Substitutions in a minibinder against an HTH cro/C1-type domain-containing protein

A phenylalanine, presented on a helix among leucines and arginines, marks the binding site on this HTH cro/C1-type domain-containing protein from Desulfobacterales. A 72-residue minibinder meets the site with its first and third helices. None of these binders has been made or assayed, and all structures and binding effects are computed.

Target sequence: MDNEQFILLRKALKKTQTALADLLGVSVKAVHSYEQGWRKIPAHVERQMYFLISRKEKKGRKKACWAVSNCPPKVKRSCPAWEFQSGDMCWMIHGTQCQGHSSHDSKDVMGRCRECGVIKSLSPAFDDKGAGEGEPSK

Starting binder: SDEEILKRLDYLFTRYLLYMHRFLDTGDKKYLRKAERKQREFLREAEKSDSEEVKEMKRHFLAMVRYAEKQQ

Folding the sequences together gives this model.
């Protein structure tokens, strides 16, 4: 997550830097540093931000990972995301098999998940259709 | 090692949030019990190190526990 995306998510959560800092358990200086790009956003903070926005968005807007990736039935049925019936939170689930990749390493996995339609469906703020309109990512 | 402890903490943190997400969505208390078990495991694992990285992870975890409790 870069600093511009962090700002977008904070605003989508409708939180001040101070209120977000309290919510995350960090100092307001840490939040400011993330937003200025002075400090790298840790993977666990990035996951917390996605978790918070996922709780704020209505259930009907979020997409399940197996629908986004059009998983073959055998892969879907053997995946922890299906077992937990939590395809809308798949980036939180260890051991998922998205196109032959495991999602259990917090630092490296977020690179792949950031570009996934599941993460992009969490908020209209992630709609990056260029000069286009802000459509729901469903 | 601290790296192994941090990996275990990250696993327990994400499992806690997953189970709380299911509990908040369904009301099924089996998920609350599973989340509480992961919380206890997290806190026990965090006691194995005094490193600043572990302390920071613990602060983030406890903040998310407070958030999740307020959503009930």
């Amino acid at each position: 997550m870069d600093n511009e995306q962090f700002i977008l998510l904070r605003k989508a959560l409708k939180k001040t830097q101070t209120a977000l800092a309290d919510l995350l358990g960090v100092s307001v200086k840490a939040v400011h540093s993330y937003e200025q790009g002075w400090r790298k956003i840790p993977a666990h903070v990035e996951r917390q931000m996605y978790f918070l926005i996922s709780r704020k968005e209505k259930k009907g807007r979020k997409k399940a990972c197996w629908a986004v990736s059009n998983c073959p039935p055998k892969v879907k049925r053997s995946c922890p995301a299906w077992e937990f019936q939590s395809g809308d939170m798949c980036w939180m689930i260890h051991g998922t098999q998205c196109q032959g990749h495991s999602s259990h390493d917090s630092k490296d996995v977020m690179g792949r998940c950031r570009e996934c339609g599941v993460i992009k469906s969490l908020s209209p703020a992630f709609d990056d259709k260029g000069a286009g309109e802000g459509e729901p990512s469903k | 090692s601290d790296e192994e402890i941090l990996k275990r903490l990250d696993y327990l943190f994400t499992r806690y949030l997953l189970y709380m997400h299911r509990f908040l969505d369904t009301g099924d208390k089996k998920y609350l019990r599973k989340a509480e078990r992961k919380q206890r495991e997290f806190l026990r694992e965090a006691e194995k190190s005094d490193s600043e990285e572990v302390k920071e992870m613990k602060r983030h975890f406890l903040a998310m526990v407070r958030y999740a409790e307020k959503q009930q």

The phenylalanine is target F51. Substitutions are all in the binder, and each trial is compared with the parent, the best design so far. The parent is kept unless a replacement is stated.

Trial 1. T14S in helix 1, with H60N and A68V in helix 3, gives a far better predicted binder, which becomes the parent. S14 rests on target M92 as threonine did. N60 keeps the histidine's hydrogen bonds to target Q48 and the target L24 backbone, but leaves target V26 and H44. V68 reaches target F51, which alanine did not, while binder Y67 leaves target R55. A compact amide and added nonpolar packing are both plausible causes, but neither is isolated.

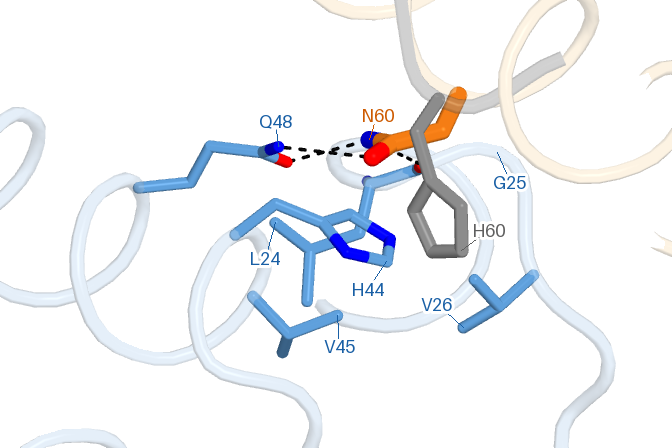
H60N near target L24, H44 and Q48, with the old side chain gray, the new one orange and target residues blue. In every panel, a dashed line is a polar contact in that particular model; a bond that most other predictions lack is treated as absent in the text.

Trial 2. With M57R in helix 3, the design is a better predicted binder and replaces the parent. Methionine only packed against target H44, whereas arginine both packs and forms a hydrogen bond. The gain probably comes from adding a polar tip while keeping a long aliphatic stem.

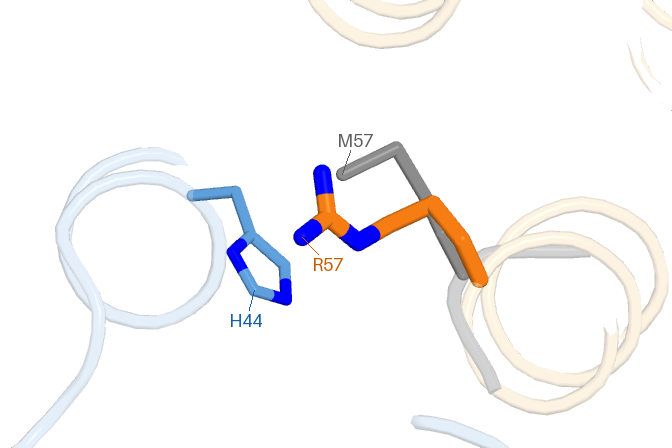
M57R beside target H44.

Trial 3. H21N and R22A in helix 1, with R59Q in helix 3, leave predicted binding about the same. N21 preserves the histidine's hydrogen bond to target R55 and its packing on target M89. Both arginines only grazed the target, which may make them dispensable. Binder D10 loses its salt bridge to target R47 without evident net cost.

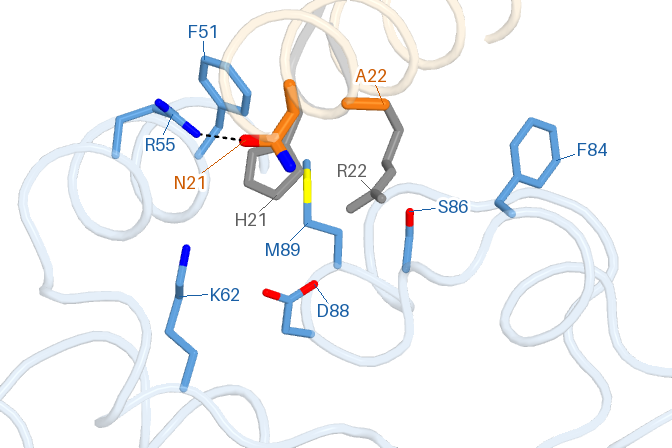
H21N and R22A near target R55, F84 and M89.

Trial 4. The helix 1 substitutions F13I, R15D and Y19F yield a comparable predicted binder. I13 keeps little of the phenylalanine's contact with target Q48, and D15 lets go of target F84. F19 still packs on F84, suggesting that the tyrosine hydroxyl is unnecessary. Binder D10 trades its salt bridge for contact with target H44, and binder A63 settles against target L24.

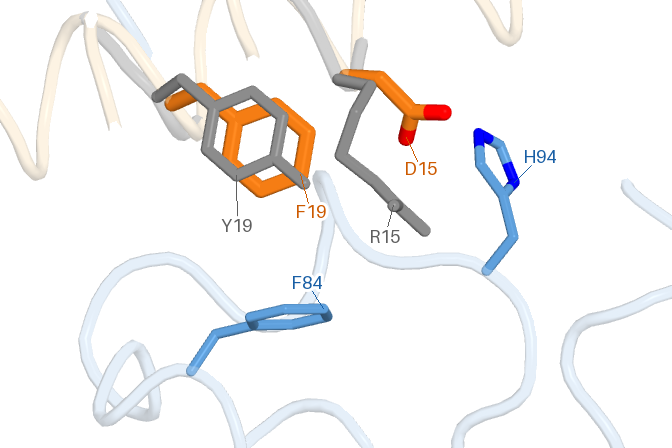
Y19F and R15D near target F84 and H94.

Trial 5. D10L in helix 1 makes a poorer predicted binder. Aspartate paired with target R47, while leucine only brushes target H44 and H94. Because that salt bridge also lapsed in trials 3 and 4, the penalty may partly reflect placing a nonpolar group in polar surroundings.

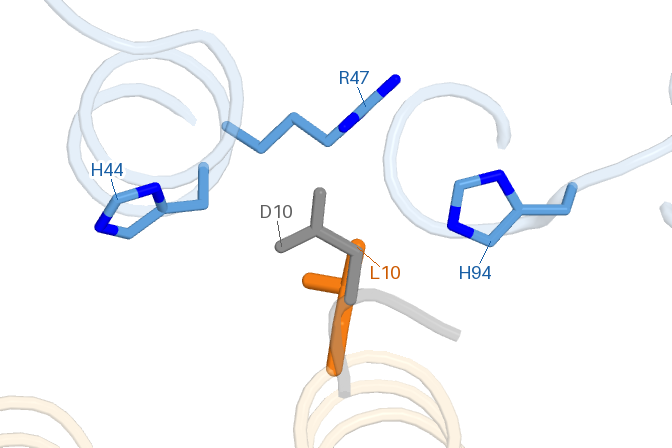
D10L near target H44, R47 and H94.

Trial 6. Combining N60V, A63Q and V68L in helix 3 produces a far poorer predicted binder. V60 packs on target L24 and G25, but its side chain cannot make the asparagine's hydrogen bonds. Q63, like alanine, only skims the target, and L68 still meets target F51. The lost bonds are the likeliest cause, though this is not tested separately.

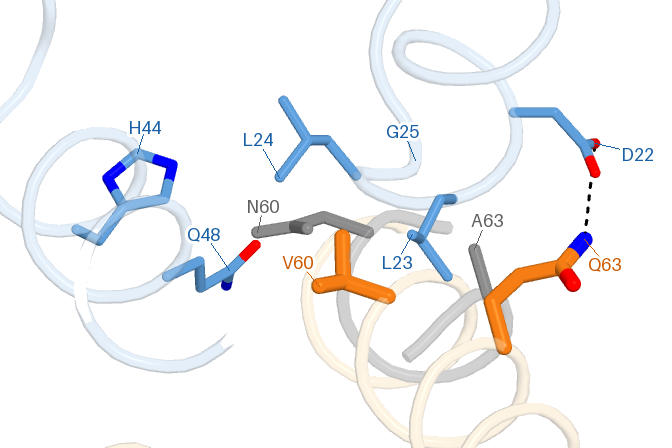
N60V and A63Q near target L23, L24, G25 and Q48.

Trial 7. The variant carrying S14W and H21Y in helix 1 and R59N in helix 3 is a far poorer predicted binder. W14 spreads from target M92 onto F84, I93 and H94, hydrogen bonding to the last. Y21 packs on target F51 and R55 but loses the histidine's bond to R55, and N59 stays peripheral. Binder Y11 leaves target H94, and binder D25 loses its salt bridge to R55. The larger rings may displace helix 1.

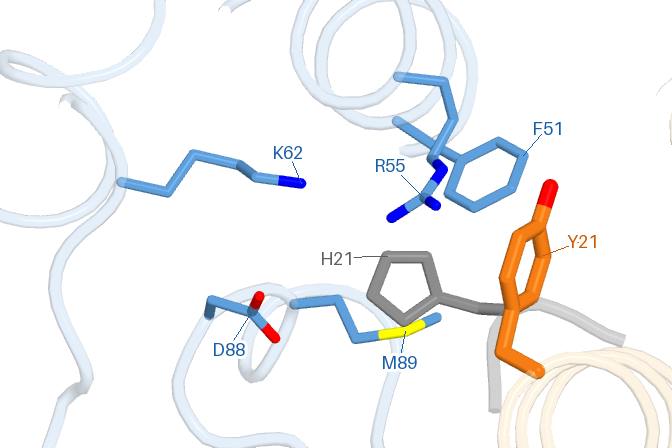
H21Y near target F51, R55 and M89.

Trial 8. S14A and L18N in helix 1, with M64T in helix 3, result in a far poorer predicted binder. No reliable bound arrangement emerges, so the new contacts are unknown. In the parent, S14 touches target M92, L18 covers target F84 and I93, and M64 lies on target Q48, F51 and L52. Shorter, more polar residues at 18 and 64 plausibly weaken both hydrophobic patches at once.

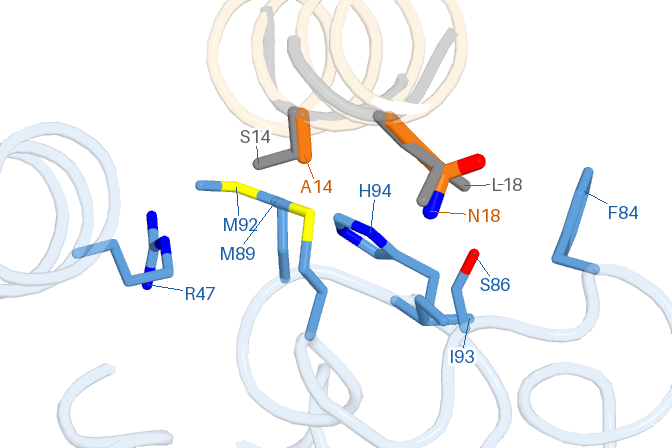
L18N and S14A near target F84, M92 and I93, with the variant laid onto the parent's pose.

Trial 9. With L18Y in helix 1 and R57M and K70R in helix 3, the design is a poorer predicted binder. Y18 abandons target F84 and I93 for M89 and a hydrogen bond to S86. M57 gives up the bond to target H44, reversing trial 2, and R70 just reaches target L23. Binder S14, R15 and Y19 lose their packing, and new contacts, including a salt bridge from binder E56 to target R39, apparently do not compensate.

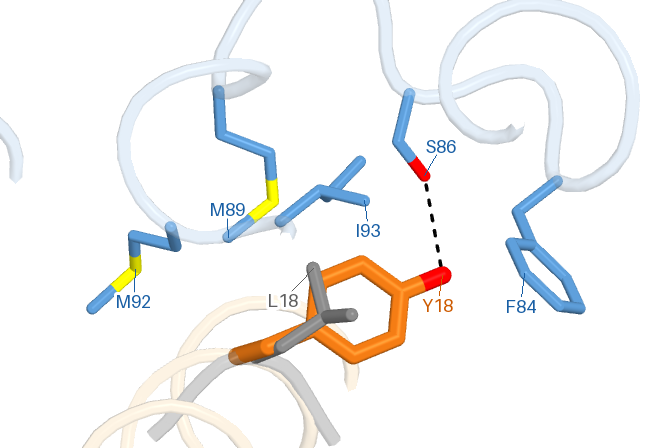
L18Y near target F84, S86, M89 and I93.

Trial 10. Y19R in helix 1, alongside R57A and R59G in helix 3, gives a far poorer predicted binder. R19 retains little of the ring's packing on target F84, and A57 no longer reaches target H44. Position 59 stays marginal, although glycine may destabilize the helix. Any of these could contribute.

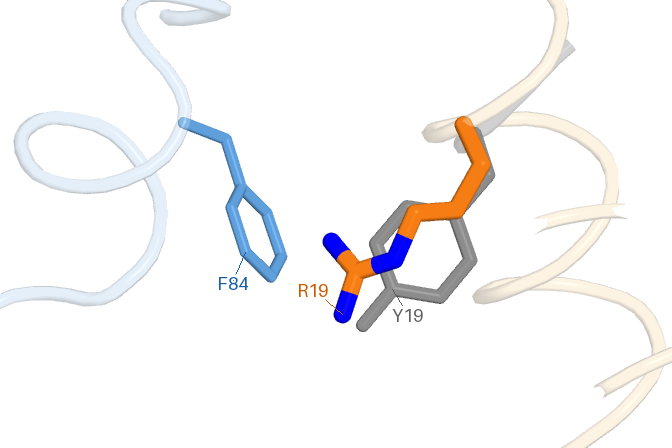
Y19R beside target F84.

Trial 11. D10E in helix 1 is neither a better nor a poorer predicted binder. Glutamate keeps the salt bridge to target R47, so the site appears to accept either acid.

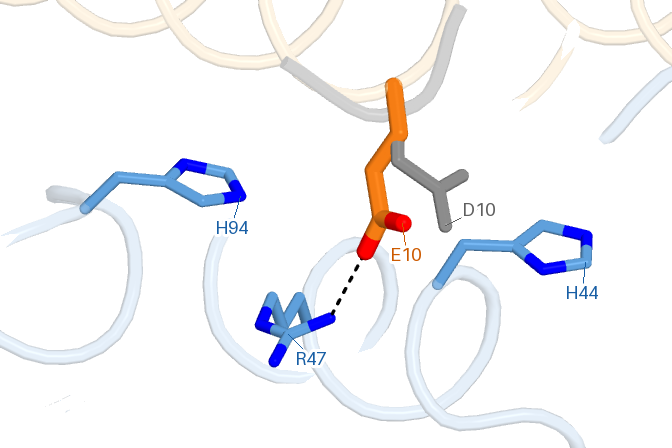
D10E near target H44, R47 and H94.

Trial 12. A63V in helix 3 yields a poorer predicted binder. Alanine lightly touched target residues 22 to 25, whereas valine packs on target L23. Binder N60 gains packing on target L24, and binder M64 shifts from target F51 to L23. The branched side chain may nudge helix 3 from its preferred seat.

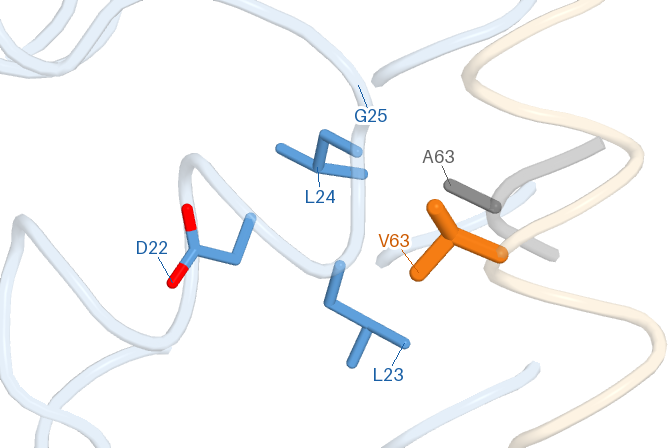
A63V beside target D22, L23, L24 and G25.

Trial 13. R15F, R22H and L24I, all in helix 1, make a similar predicted binder. F15 packs on target F84 as arginine did, and H22 turns a glancing contact into a hydrogen bond with target S86. I24 loosens the leucine's contact with target R55. Binder L18 and Y19 leave F84, with L18 meeting S86, so gains and losses may cancel.

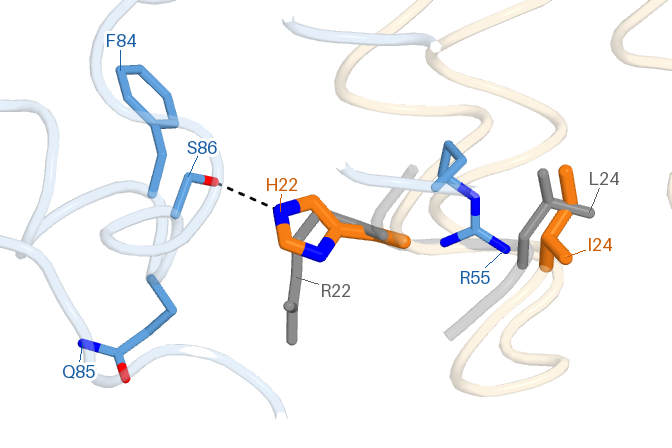
R22H and L24I near target R55, F84 and S86.

Trial 14. M64W in helix 3 leads to a poorer predicted binder. Tryptophan keeps the methionine's contacts with target Q48, F51 and L52, adding a hydrogen bond to Q48 and packing on target L23. Binder H21 gains contact with F51 while binder V68 loses it. The contacts do not clearly explain the result, but the rigid ring may fit less well than flexible methionine.

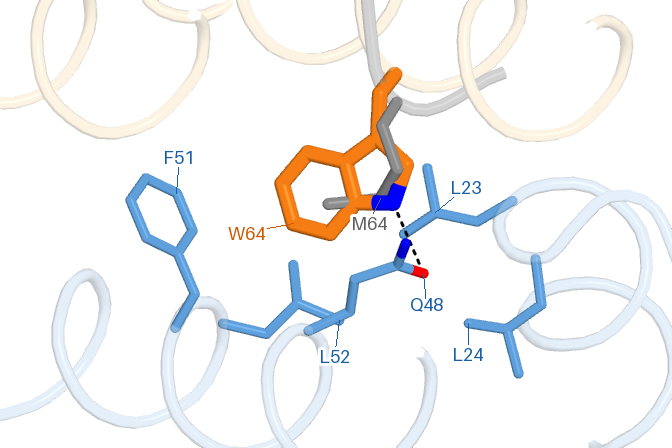
M64W near target L23, Q48, F51 and L52.

Trial 15. L18Y alone, in helix 1, is a far poorer predicted binder. Tyrosine keeps contact with target I93 and hydrogen bonds to target S86, but both it and binder Y19 leave target F84. As in trial 9, the polar bond seems a poor exchange for leucine's hydrophobic fit.

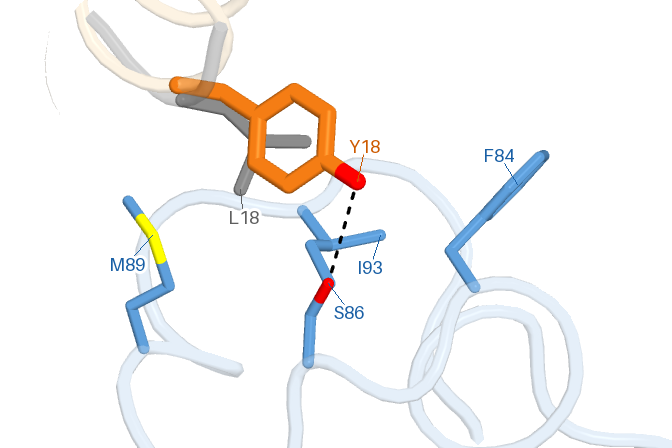
L18Y near target F84, S86 and I93.

Trial 16. E3M, near the start of helix 1, gives an essentially equivalent predicted binder. Neither side chain makes lasting contact with the target, which probably explains the indifference.

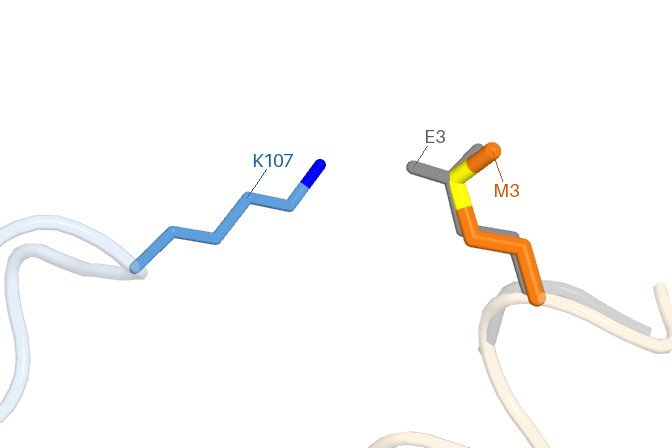
E3M with target K107.

Trial 17. Y11P and F13I in helix 1, with V68Q in helix 3, leave the design about as good a predicted binder as the parent. P11 still packs on target H94, but I13 leaves target Q48 and Q68 only grazes target F51. Binder S14 moves from target M92 to I93 and H94, bonding to the H94 backbone. This may offset the lost bonds from binder D10 to target R47 and binder H21 to target R55, though the contacts leave the tolerance for a helical proline unexplained.

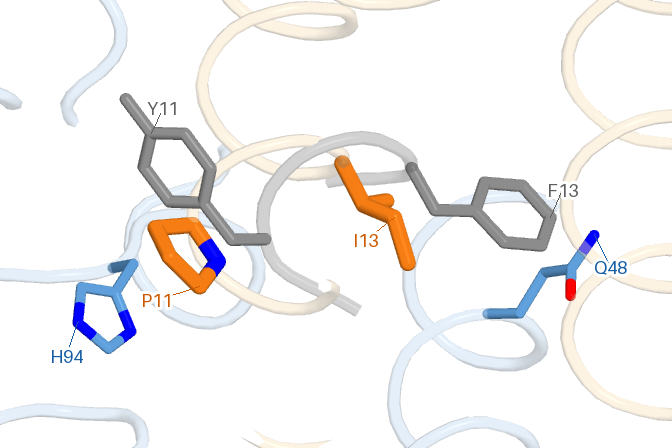
Y11P and F13I near target Q48 and H94.

The best design is the parent established in trial 2, carrying T14S, M57R, H60N and A68V. It is a far better predicted binder than the start, with a confidently modelled interface.

Final binder: SDEEILKRLDYLFSRYLLYMHRFLDTGDKKYLRKAERKQREFLREAEKSDSEEVKERKRNFLAMVRYVEKQQ

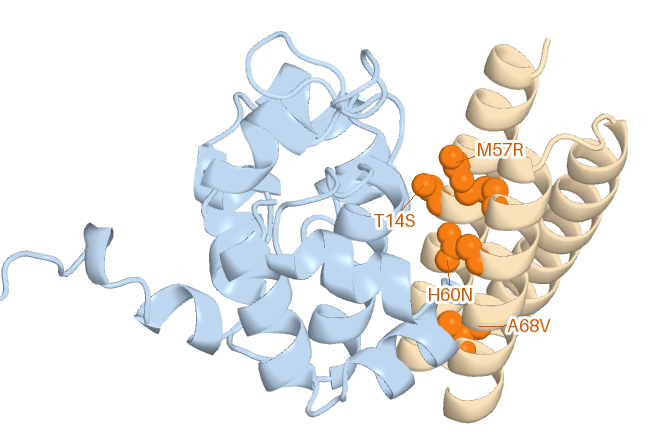
The final complex, with the target pale blue, the binder pale orange and side chains that differ from the start as orange spheres.

The predictions favor moderately sized nonpolar side chains on two target patches. Binder L18 covers target F84 and I93, supported by a ring at 19, while binder M64 lies on target F51 and L52, alongside Y67 and with L17 and V68 also on F51. Around these patches they favor arginine at 57 for target H44, an acid at 10 for target R47 and, less certainly, asparagine at 60 for target Q48 and the target L24 backbone. Binder H21 and D25 supply polar partners for target R55.

The predictions disfavor leucine at 10, tyrosine at 18, valine in place of alanine at 63 and tryptophan at 64. Large rings at 14 and 21 are also suspect, though they are tried only together. Binder positions 3, 13, 15 and 22 appear tolerant. On this target, extra bulk that adds contacts tends to dislodge others and to lower predicted binding.